# Reshaping a nanobody against a heavy-metal-associated domain

Let's begin with the surface our binder covers: a helix, the loop that follows it and a neighbouring strand. They belong to a heavy-metal-associated domain-containing protein from Alcaligenaceae.

Here is the target: MNTYPQTLTWTVRNLNCSGCASRLLRLLNAQDGVIEARVEVDTKNVELDFDPRRSNPETLRHAIEAGGFAV

And here is the starting nanobody: DVQLVESGGGLVQAGGSLGLSCAASGTISNIKMMGWYRQAPGKQREMVATSPRSGSALYADSAKGRFTISRDNAKNTVYLQMNSLKPEDTAVYYCNYFSAAGPDNEEDYWGQGTQVTVSS

Predicted complex (target, then binder):
């Protein structure tokens, strides 16, 4: 069975500063199954690669919301 | 225990430049983020620049256009080039590596700090 990293992208509506973006990246990088995360503050886009055997989009979205970010 | 060691700090005149580097005393696996923070006396530690493994670096507003973070992933080394230094940049600068080996195995590594003093 081949399992690929999958990529997710969200716009985070309240991502207004670089310090906030840094906190979001640390939160995401701490989640099980997250391989890489990156953010563009100017567009408020966050992109991450994850292992679908260890996580899923809903779990990751809930983690973002629990951290106080609006997706 | 693995320790991070900063180098490159010192005393410099306003308008000058300094380059900081950070190396680990051993192996750290799965480093997700590398960054630089600073703390001036009586102030909270603040992010200066942080670099995810891929994608754009993040900079504090006070650093944009003057400071550049770069990293050498092969050597697990991070650098901060600081140009157009101002007395307000005077602080102890800390490097930080964030690794995550699993959901309960996140680790923050911090250096001991290097003093940067910018005189007017």
């Amino acid at each position: 069975m081949n399992t690929y990293p999958q990529t997710l992208t969200w716009t985070v509506r309240n991502l207004n500063c670089s310090g906030c973006a840094s906190r979001l990246l640390r939160l995401l990088n701490a989640q099980d199954g997250v391989i890489e995360a990156r953010v563009e503050v100017d567009t408020k886009n966050v992109e991450l690669d994850f292992d679908p055997r260890r996580s899923n989009p809903e779990t990751l979205r809930h983690a973002i919301e629990a951290g106080g970010f609006a997706v | 225990d693995v320790q991070l060691v900063e180098s490159g700090g010192g005393l410099v005149q306003a308008g000058g430049s300094l380059g900081l580097s950070c190396a680990a005393s051993g192996t750290i696996s799965n480093i997700k983020m590398m960054g630089w923070y600073r703390q001036a006396p009586g102030k909270q530690r603040e992010m200066v620049a942080t670099s995810p493994r891929s994608g754009s670096a993040l900079y504090a507003d006070s650093a944009k256009g003057r400071f550049t973070i770069s990293r050498d992933n092969a050597k697990n080394t991070v650098y901060l080039q600081m140009n157009s230094l101002k007395p307000e940049d005077t602080a102890v600068y800390y490097c930080n590596y964030f690794s995550a080996a699993g959901p309960d195995n996140e680790e923050d590594y911090w250096g001991q700090g290097t003093q940067v003093t910018v005189s007017s």

None of these binders has been made or tested, so every structure and outcome is a computed prediction. Numbering runs sequentially along each chain, with no antibody scheme.

The target's helix presents Leu25, Arg26, Asn29 and Ala30, its loop Gln31 and Asp32, and its strand Glu36 and Arg38. Each candidate carries binder mutations and is compared with the reference, our best design so far.

## Serine in place of Gly102, asparagine in place of Asp108

Our opening entry, with Ser102 and Asn108, is a large predicted regression from the starting design. Both sit in CDR3, where Gly102 has no steady partner and Asp108 forms a salt bridge with target Arg26. The candidate finds no convincing placement. Losing the charge is a plausible cause, though we can't separate the mutations.

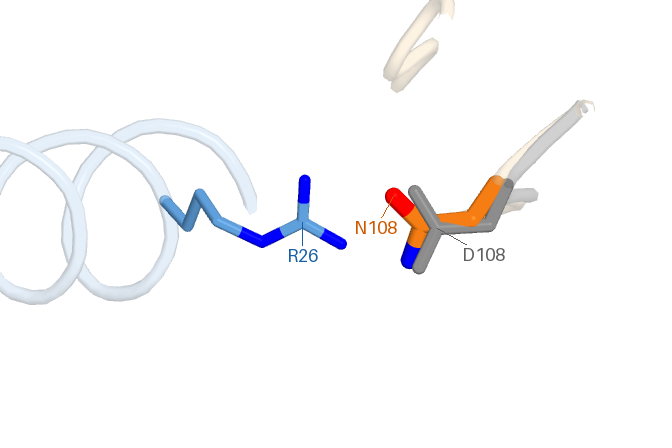
Asparagine in place of Asp108 near target Arg26, with old side chains gray, new ones orange and target residues blue throughout the close-ups. The close-ups each come from a single predicted structure, whose polar contacts are dashed; the description keeps to bonds found in a majority of the models.

## Isoleucine in place of Pro52, leucine in place of Phe98

The Ile52 and Leu98 variant is predicted to bind more weakly than the reference. In CDR2, Pro52 rests on target Leu25, whereas isoleucine turns to target Arg38, and binder Ser54 loses its hydrogen bonds to the strand. In CDR3, Phe98 lies against target Arg26 and Asn29, but the smaller leucine only grazes Asn29.

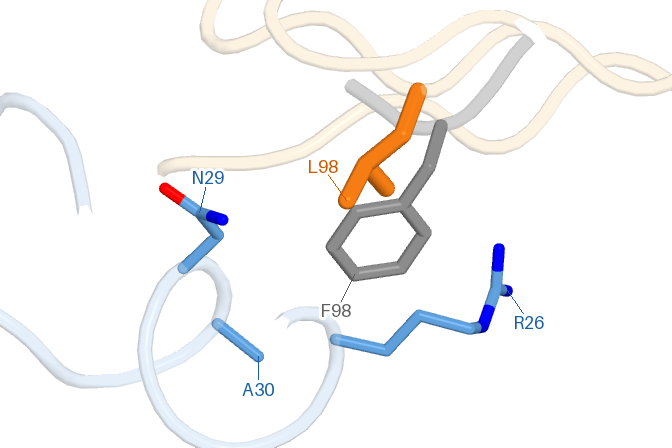
Leucine in place of Phe98, with target Arg26, Asn29 and Ala30.

## Aspartate in place of Ser54, alanine in place of Pro103

Basically, this pair pushes predicted binding sharply downward. Ser54 hydrogen-bonds to target Glu36 and Arg38, and Pro103 leans on target Asp32. With both replaced, there is no reliable complex to inspect. Aspartate may be repelled by Glu36.

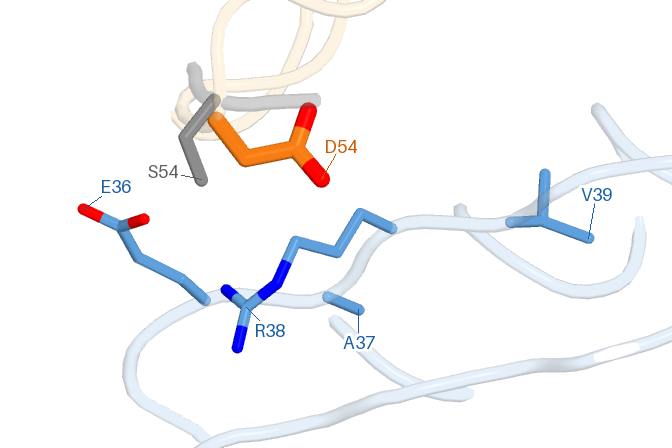
Aspartate in place of Ser54, beside target Glu36 and Arg38.

## Serine in place of Arg53, methionine in place of Phe98

We give the binder Ser53 and Met98, and severe impairment is predicted to follow. Arg53 forms a salt bridge with target Glu36 and hydrogen-bonds to the backbone of target Ile35. Serine lacks that charge and reach, and methionine lacks the flat ring covering target Arg26. Either loss may explain why the docking becomes uncertain.

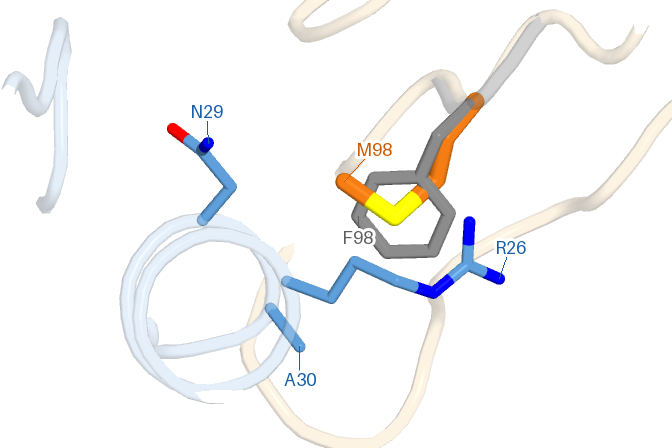
Methionine in place of Phe98, facing target Arg26 and Asn29.

## Serine in place of Thr50, threonine in place of Pro103

With Ser50 and Thr103, the target should find an essentially unchanged partner, by prediction. Position 50 just brushes target Ser22 either way. Thr103 keeps proline's contact with target Asp32 and adds target Arg54, to no evident benefit. We stay with the starting design.

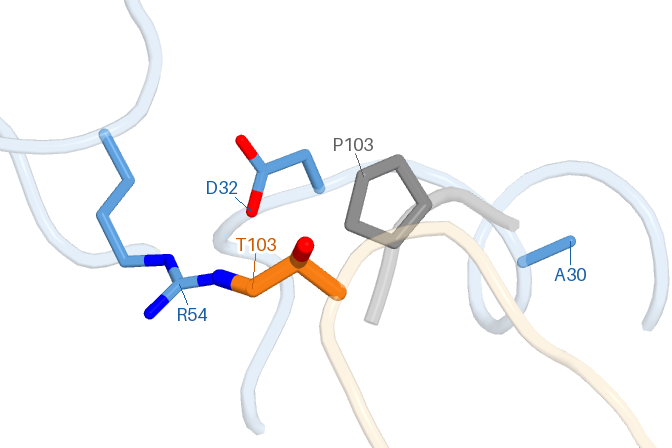
Threonine in place of Pro103, near target Asp32 and Arg54.

## Tyrosine in place of Ala101, tyrosine in place of Glu107

The double tyrosine entry is a predicted improvement, and becomes the reference. Neither CDR3 position touches the target steadily, before or after. Binder Asn96 even loses its hydrogen bond to target Arg26, and Phe98 its contact with target Asn29. The contacts don't explain this gain.

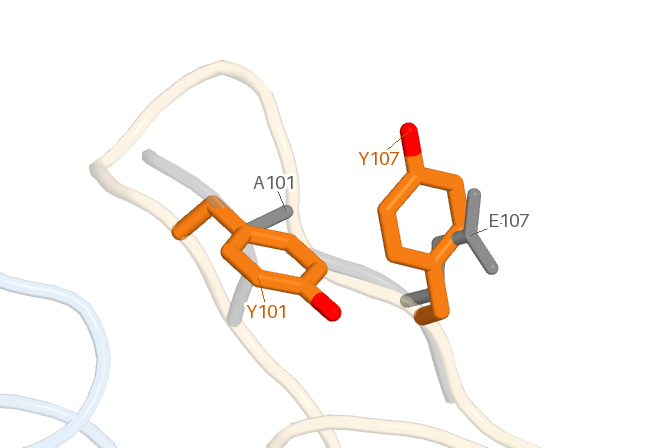
Tyrosines in place of Ala101 and Glu107, with no target residue close enough to draw.

## Tyrosine in place of Met33, tyrosine in place of Phe98

This variant is expected to bind far more weakly than the reference. Met33, in CDR1, nestles against target Leu25 and Arg26, and Phe98 also covers Arg26. No dependable arrangement emerges with the tyrosines, perhaps because an extra ring and two hydroxyls crowd the helix.

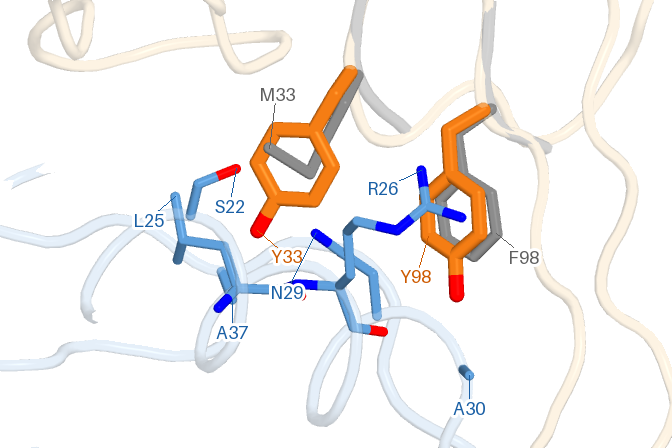
Tyrosines in place of Met33 and Phe98, around target Leu25, Arg26 and Asn29.

## Aspartate in place of Lys32, isoleucine in place of Ala100

Together, Asp32 and Ile100 in the binder drive predicted binding steeply down. Lys32 lies along target Asn29 and hydrogen-bonds to the target backbone at Asn29, Val34 and Ile35, while Ala100 skims target Asn29 and Ala30. The candidate has no settled position. Aspartate cannot donate to backbone carbonyls as lysine does, which may be the trouble.

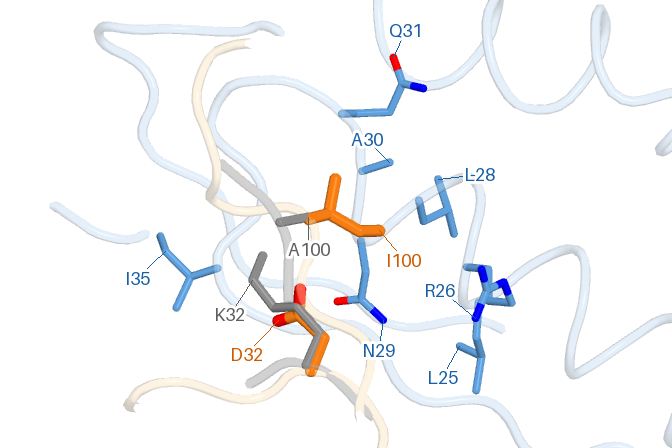
Aspartate in place of Lys32 and isoleucine in place of Ala100, near target Asn29, Ala30 and Ile35.

## Threonine in place of Pro52, arginine in place of Pro103

Now both prolines change, and what follows is a predicted enhancement. Position 52 leaves target Leu25 to pack against and hydrogen-bond with target Glu36, and binder Leu58 picks up Leu25. Arg103 retains proline's contact with target Gln31 but drops Asp32. Some hydrogen bonds are lost elsewhere, so the reason is uncertain, though a hydroxyl suits a carboxylate. We carry both mutations forward.

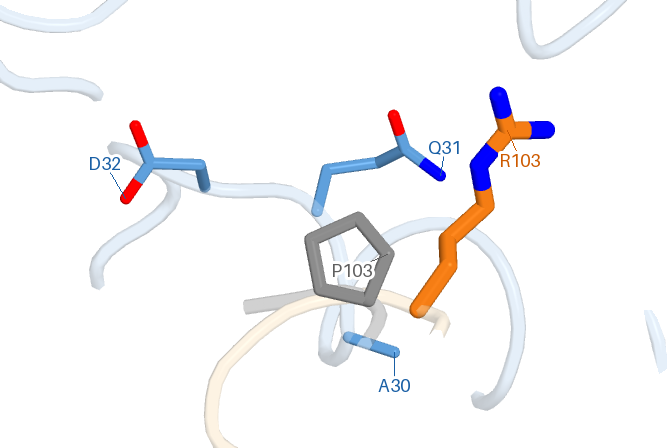
Arginine in place of Pro103, beside target Ala30, Gln31 and Asp32.

## Leucine in place of Thr52, proline in place of Tyr101

Given Leu52 and Pro101, the target is predicted to find the binder about as tight as before. Leucine trades the hydrogen bond for packing against target Glu36 and Arg38, and position 101 still has no steady partner. New hydrogen bonds elsewhere may offset lost CDR3 contacts with target Ala30 and Gln31. The reference stands.

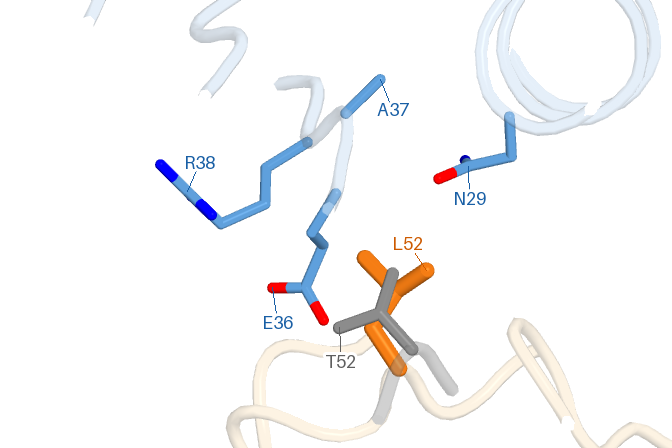
Leucine in place of Thr52, with target Glu36 and Arg38.

## Leucine in place of Phe98, valine in place of Gly102

This entry is a major predicted step back. Phe98 now spans target Arg26 and Ala30, but leucine reaches only Arg26. Gly102 makes a backbone hydrogen bond with target Ala30, which disappears with valine, as does binder Ala100's contact there. CDR3 seems to lose its hold on the helix end.

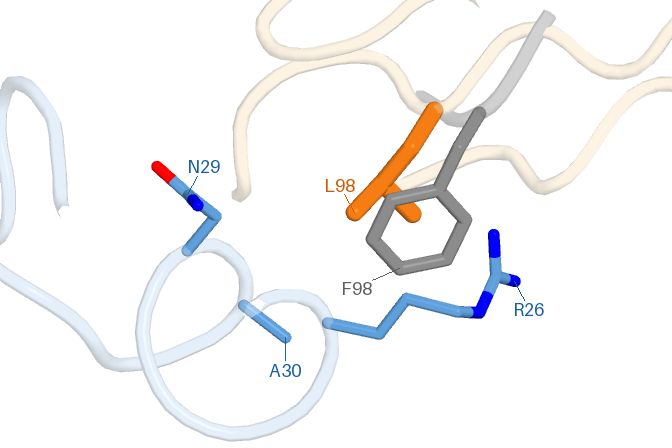
Leucine in place of Phe98, opposite target Arg26 and Ala30.

## Glycine in place of Arg53, alanine in place of Ser54

The Gly53 and Ala54 variant is predicted to bind less well than the reference. By now Arg53 only grazes target Glu36, and glycine has no steady contact. Ser54 hydrogen-bonds to Glu36 through both backbone and side chain, whereas alanine merely rests against it. Those missing bonds are a likely cost.

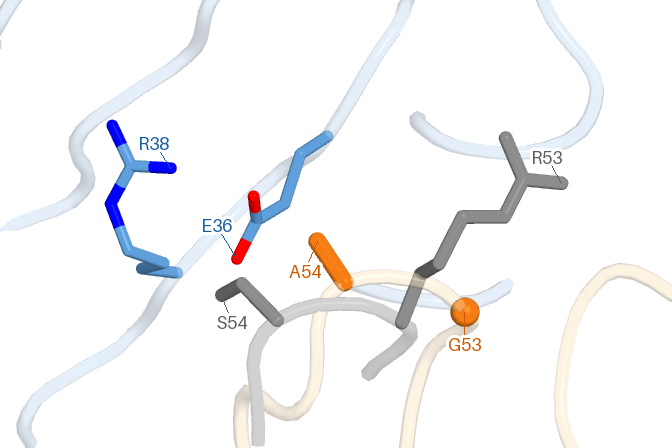
Glycine in place of Arg53 and alanine in place of Ser54, near target Glu36 and Arg38.

## Serine in place of Arg53, tryptophan in place of Leu58

Basically, these two send predicted binding a long way down. Arg53 has little contact to lose, but Leu58 fits among target Ala21, Ser22, Leu25 and Val39. The candidate yields no trustworthy complex, and we might suspect that tryptophan overfills this largely hydrophobic patch.

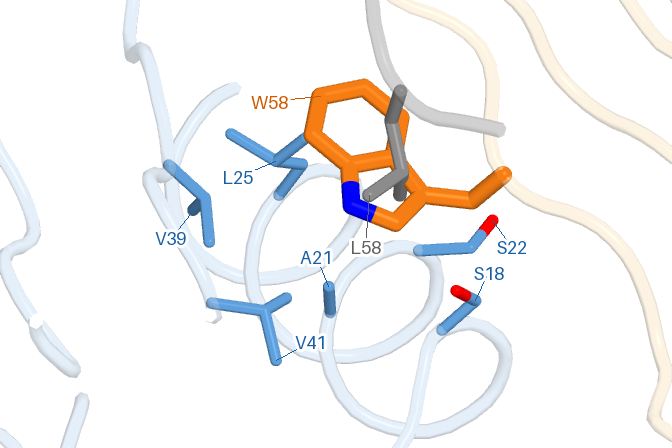
Tryptophan in place of Leu58, among target Ala21, Ser22, Leu25 and Val39.

## Arginine in place of Ser54, methionine in place of Phe98

The binder takes Arg54 and Met98, and the predicted consequence is impairment. The new arginine replaces serine's hydrogen bonds with salt bridges to target Glu36 and Asp49, but approaches the like charge of target Arg38. Methionine keeps target Arg26 and exchanges Ala30 for Asn29, while binder Gly102 loses its bond to Ala30. Added salt bridges don't guarantee a gain.

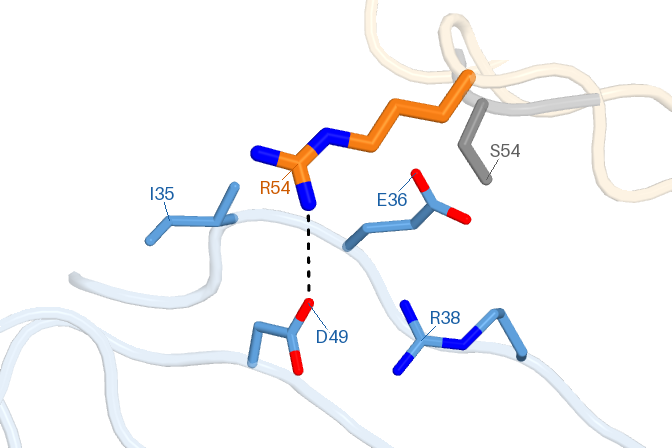
Arginine in place of Ser54, among target Glu36, Arg38 and Asp49.

## Proline in place of Lys32, asparagine in place of Phe98

Build in Pro32 and Asn98, and the target is expected to find a much looser partner. Proline cannot reproduce lysine's hydrogen bond to the backbone of target Val34, and asparagine offers little nonpolar surface to target Arg26 and Ala30. Both may contribute, but the placement is too uncertain to tell.

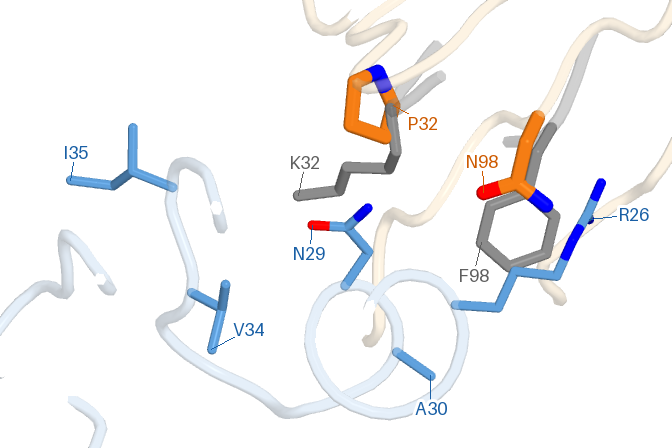
Proline in place of Lys32 and asparagine in place of Phe98, near target Arg26, Asn29 and Val34.

## Tryptophan in place of Thr52, methionine in place of Leu58

This entry falls far behind the reference in predicted binding. Thr52 bonds to target Glu36, and Leu58 occupies the patch around target Leu25. The candidate doesn't dock convincingly. Tryptophan may be too bulky against the strand, or flexible methionine may fill the patch poorly.

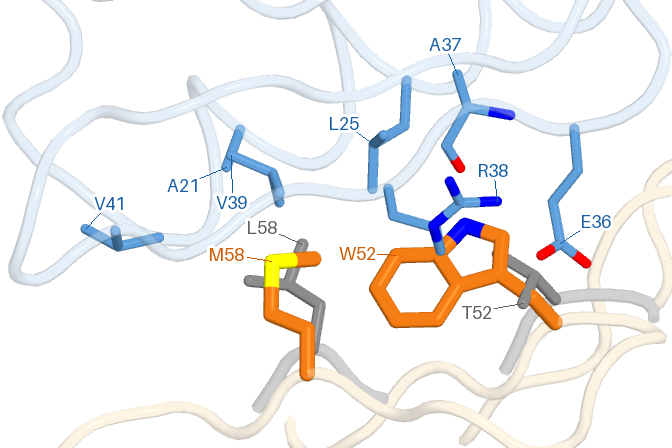
Tryptophan in place of Thr52 and methionine in place of Leu58, with target Leu25, Glu36 and Val39.

## Leucine in place of Met33, asparagine in place of Gly102

This variant is predicted to bind far more strongly, and becomes the reference. Leu33 keeps methionine's partners, target Leu25 and Arg26, and binder Thr50 now joins in against Leu25. Asn102 exchanges glycine's backbone bond to target Ala30 for contact with target Asp32. A snugger hydrophobic centre is plausible, but the credit belongs to the pair.

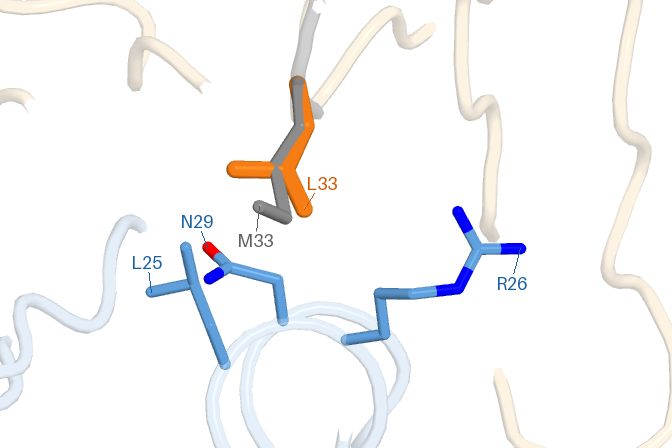
Leucine in place of Met33, against target Leu25 and Arg26.

## Phenylalanine in place of Leu33, lysine in place of Ser54

Phe33 and Lys54 pull predicted binding sharply downward, and no credible complex remains. The ring may be too large for leucine's spot against target Leu25 and Arg26. Lysine gives up serine's short hydroxyl link to target Glu36 and could bring positive charge near target Arg38.

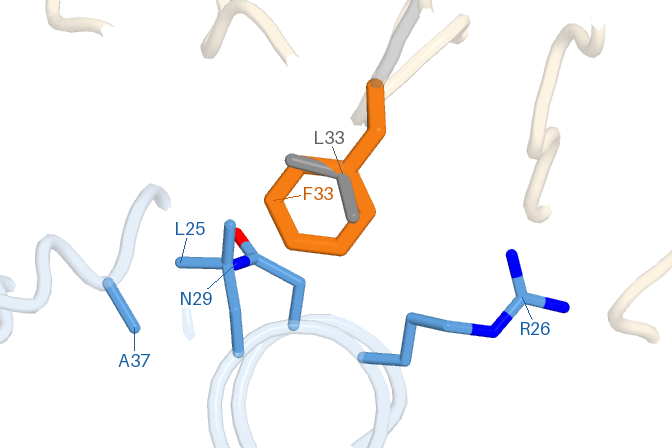
Phenylalanine in place of Leu33, facing target Leu25 and Arg26.

## Tyrosine in place of Thr52, alanine in place of Arg103

We introduce Tyr52 and Ala103, and weaker binding is predicted to follow. Tyrosine spreads across target Leu25, Glu36 and Arg38 and bonds to the backbone of target Val39, but threonine's hydrogen bond to Glu36 goes. Binder Thr50, Ser56 and Leu58 each lose a contact, suggesting that the ring displaces its neighbours. Alanine keeps the backbone bond to target Ala30 but loses Gln31.

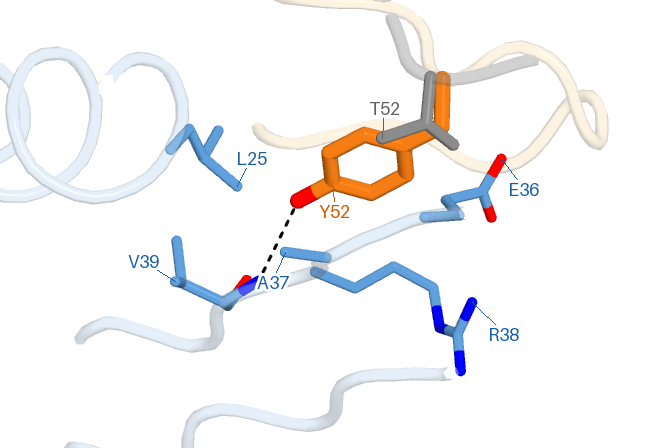
Tyrosine in place of Thr52, with target Leu25, Glu36, Arg38 and Val39.

## What this target wants

Our best design carries Leu33, Thr52, Tyr101, Asn102, Arg103 and Tyr107. It is predicted to bind far better than the start, with a confidently modelled interface.

Its sequence is: DVQLVESGGGLVQAGGSLGLSCAASGTISNIKLMGWYRQAPGKQREMVATSTRSGSALYADSAKGRFTISRDNAKNTVYLQMNSLKPEDTAVYYCNYFSAYNRDNEYDYWGQGTQVTVSS

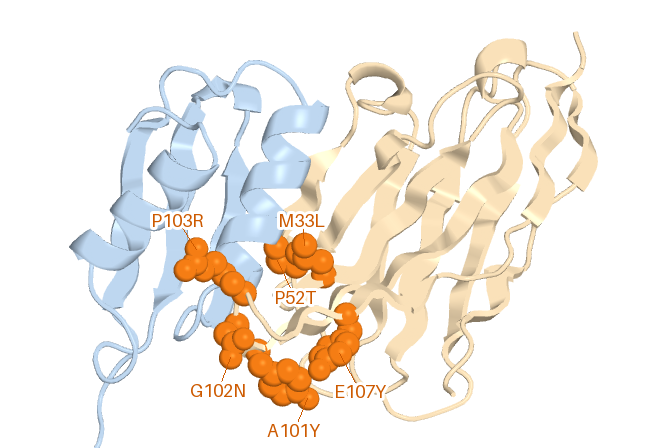
The whole final complex, with the target pale blue, the binder pale orange and the side chains that differ from the start as orange spheres.

Remember that the mutations came in pairs, so the preferences of single positions are inferences. Around target Leu25, the predictions favor leucines at binder positions 33 and 58, supported by Thr50. At target Arg26, they favor keeping binder Phe98 for packing and Asp108 for charge, and beside the target's loop, binder Lys32 to reach the backbone.

Facing target Glu36, they favor small hydroxyl side chains, Thr52 and Ser54, although leucine at 52 is tolerated alongside Pro101. Binder Asn102 and Arg103 are favored along the target's loop, and the tyrosines at 101 and 107 come with a gain that the contacts leave unexplained.

Finally, the predictions argue against aromatic bulk at binder positions 33, 52 and 58, against either charge at 54, and against giving up Lys32 or Phe98.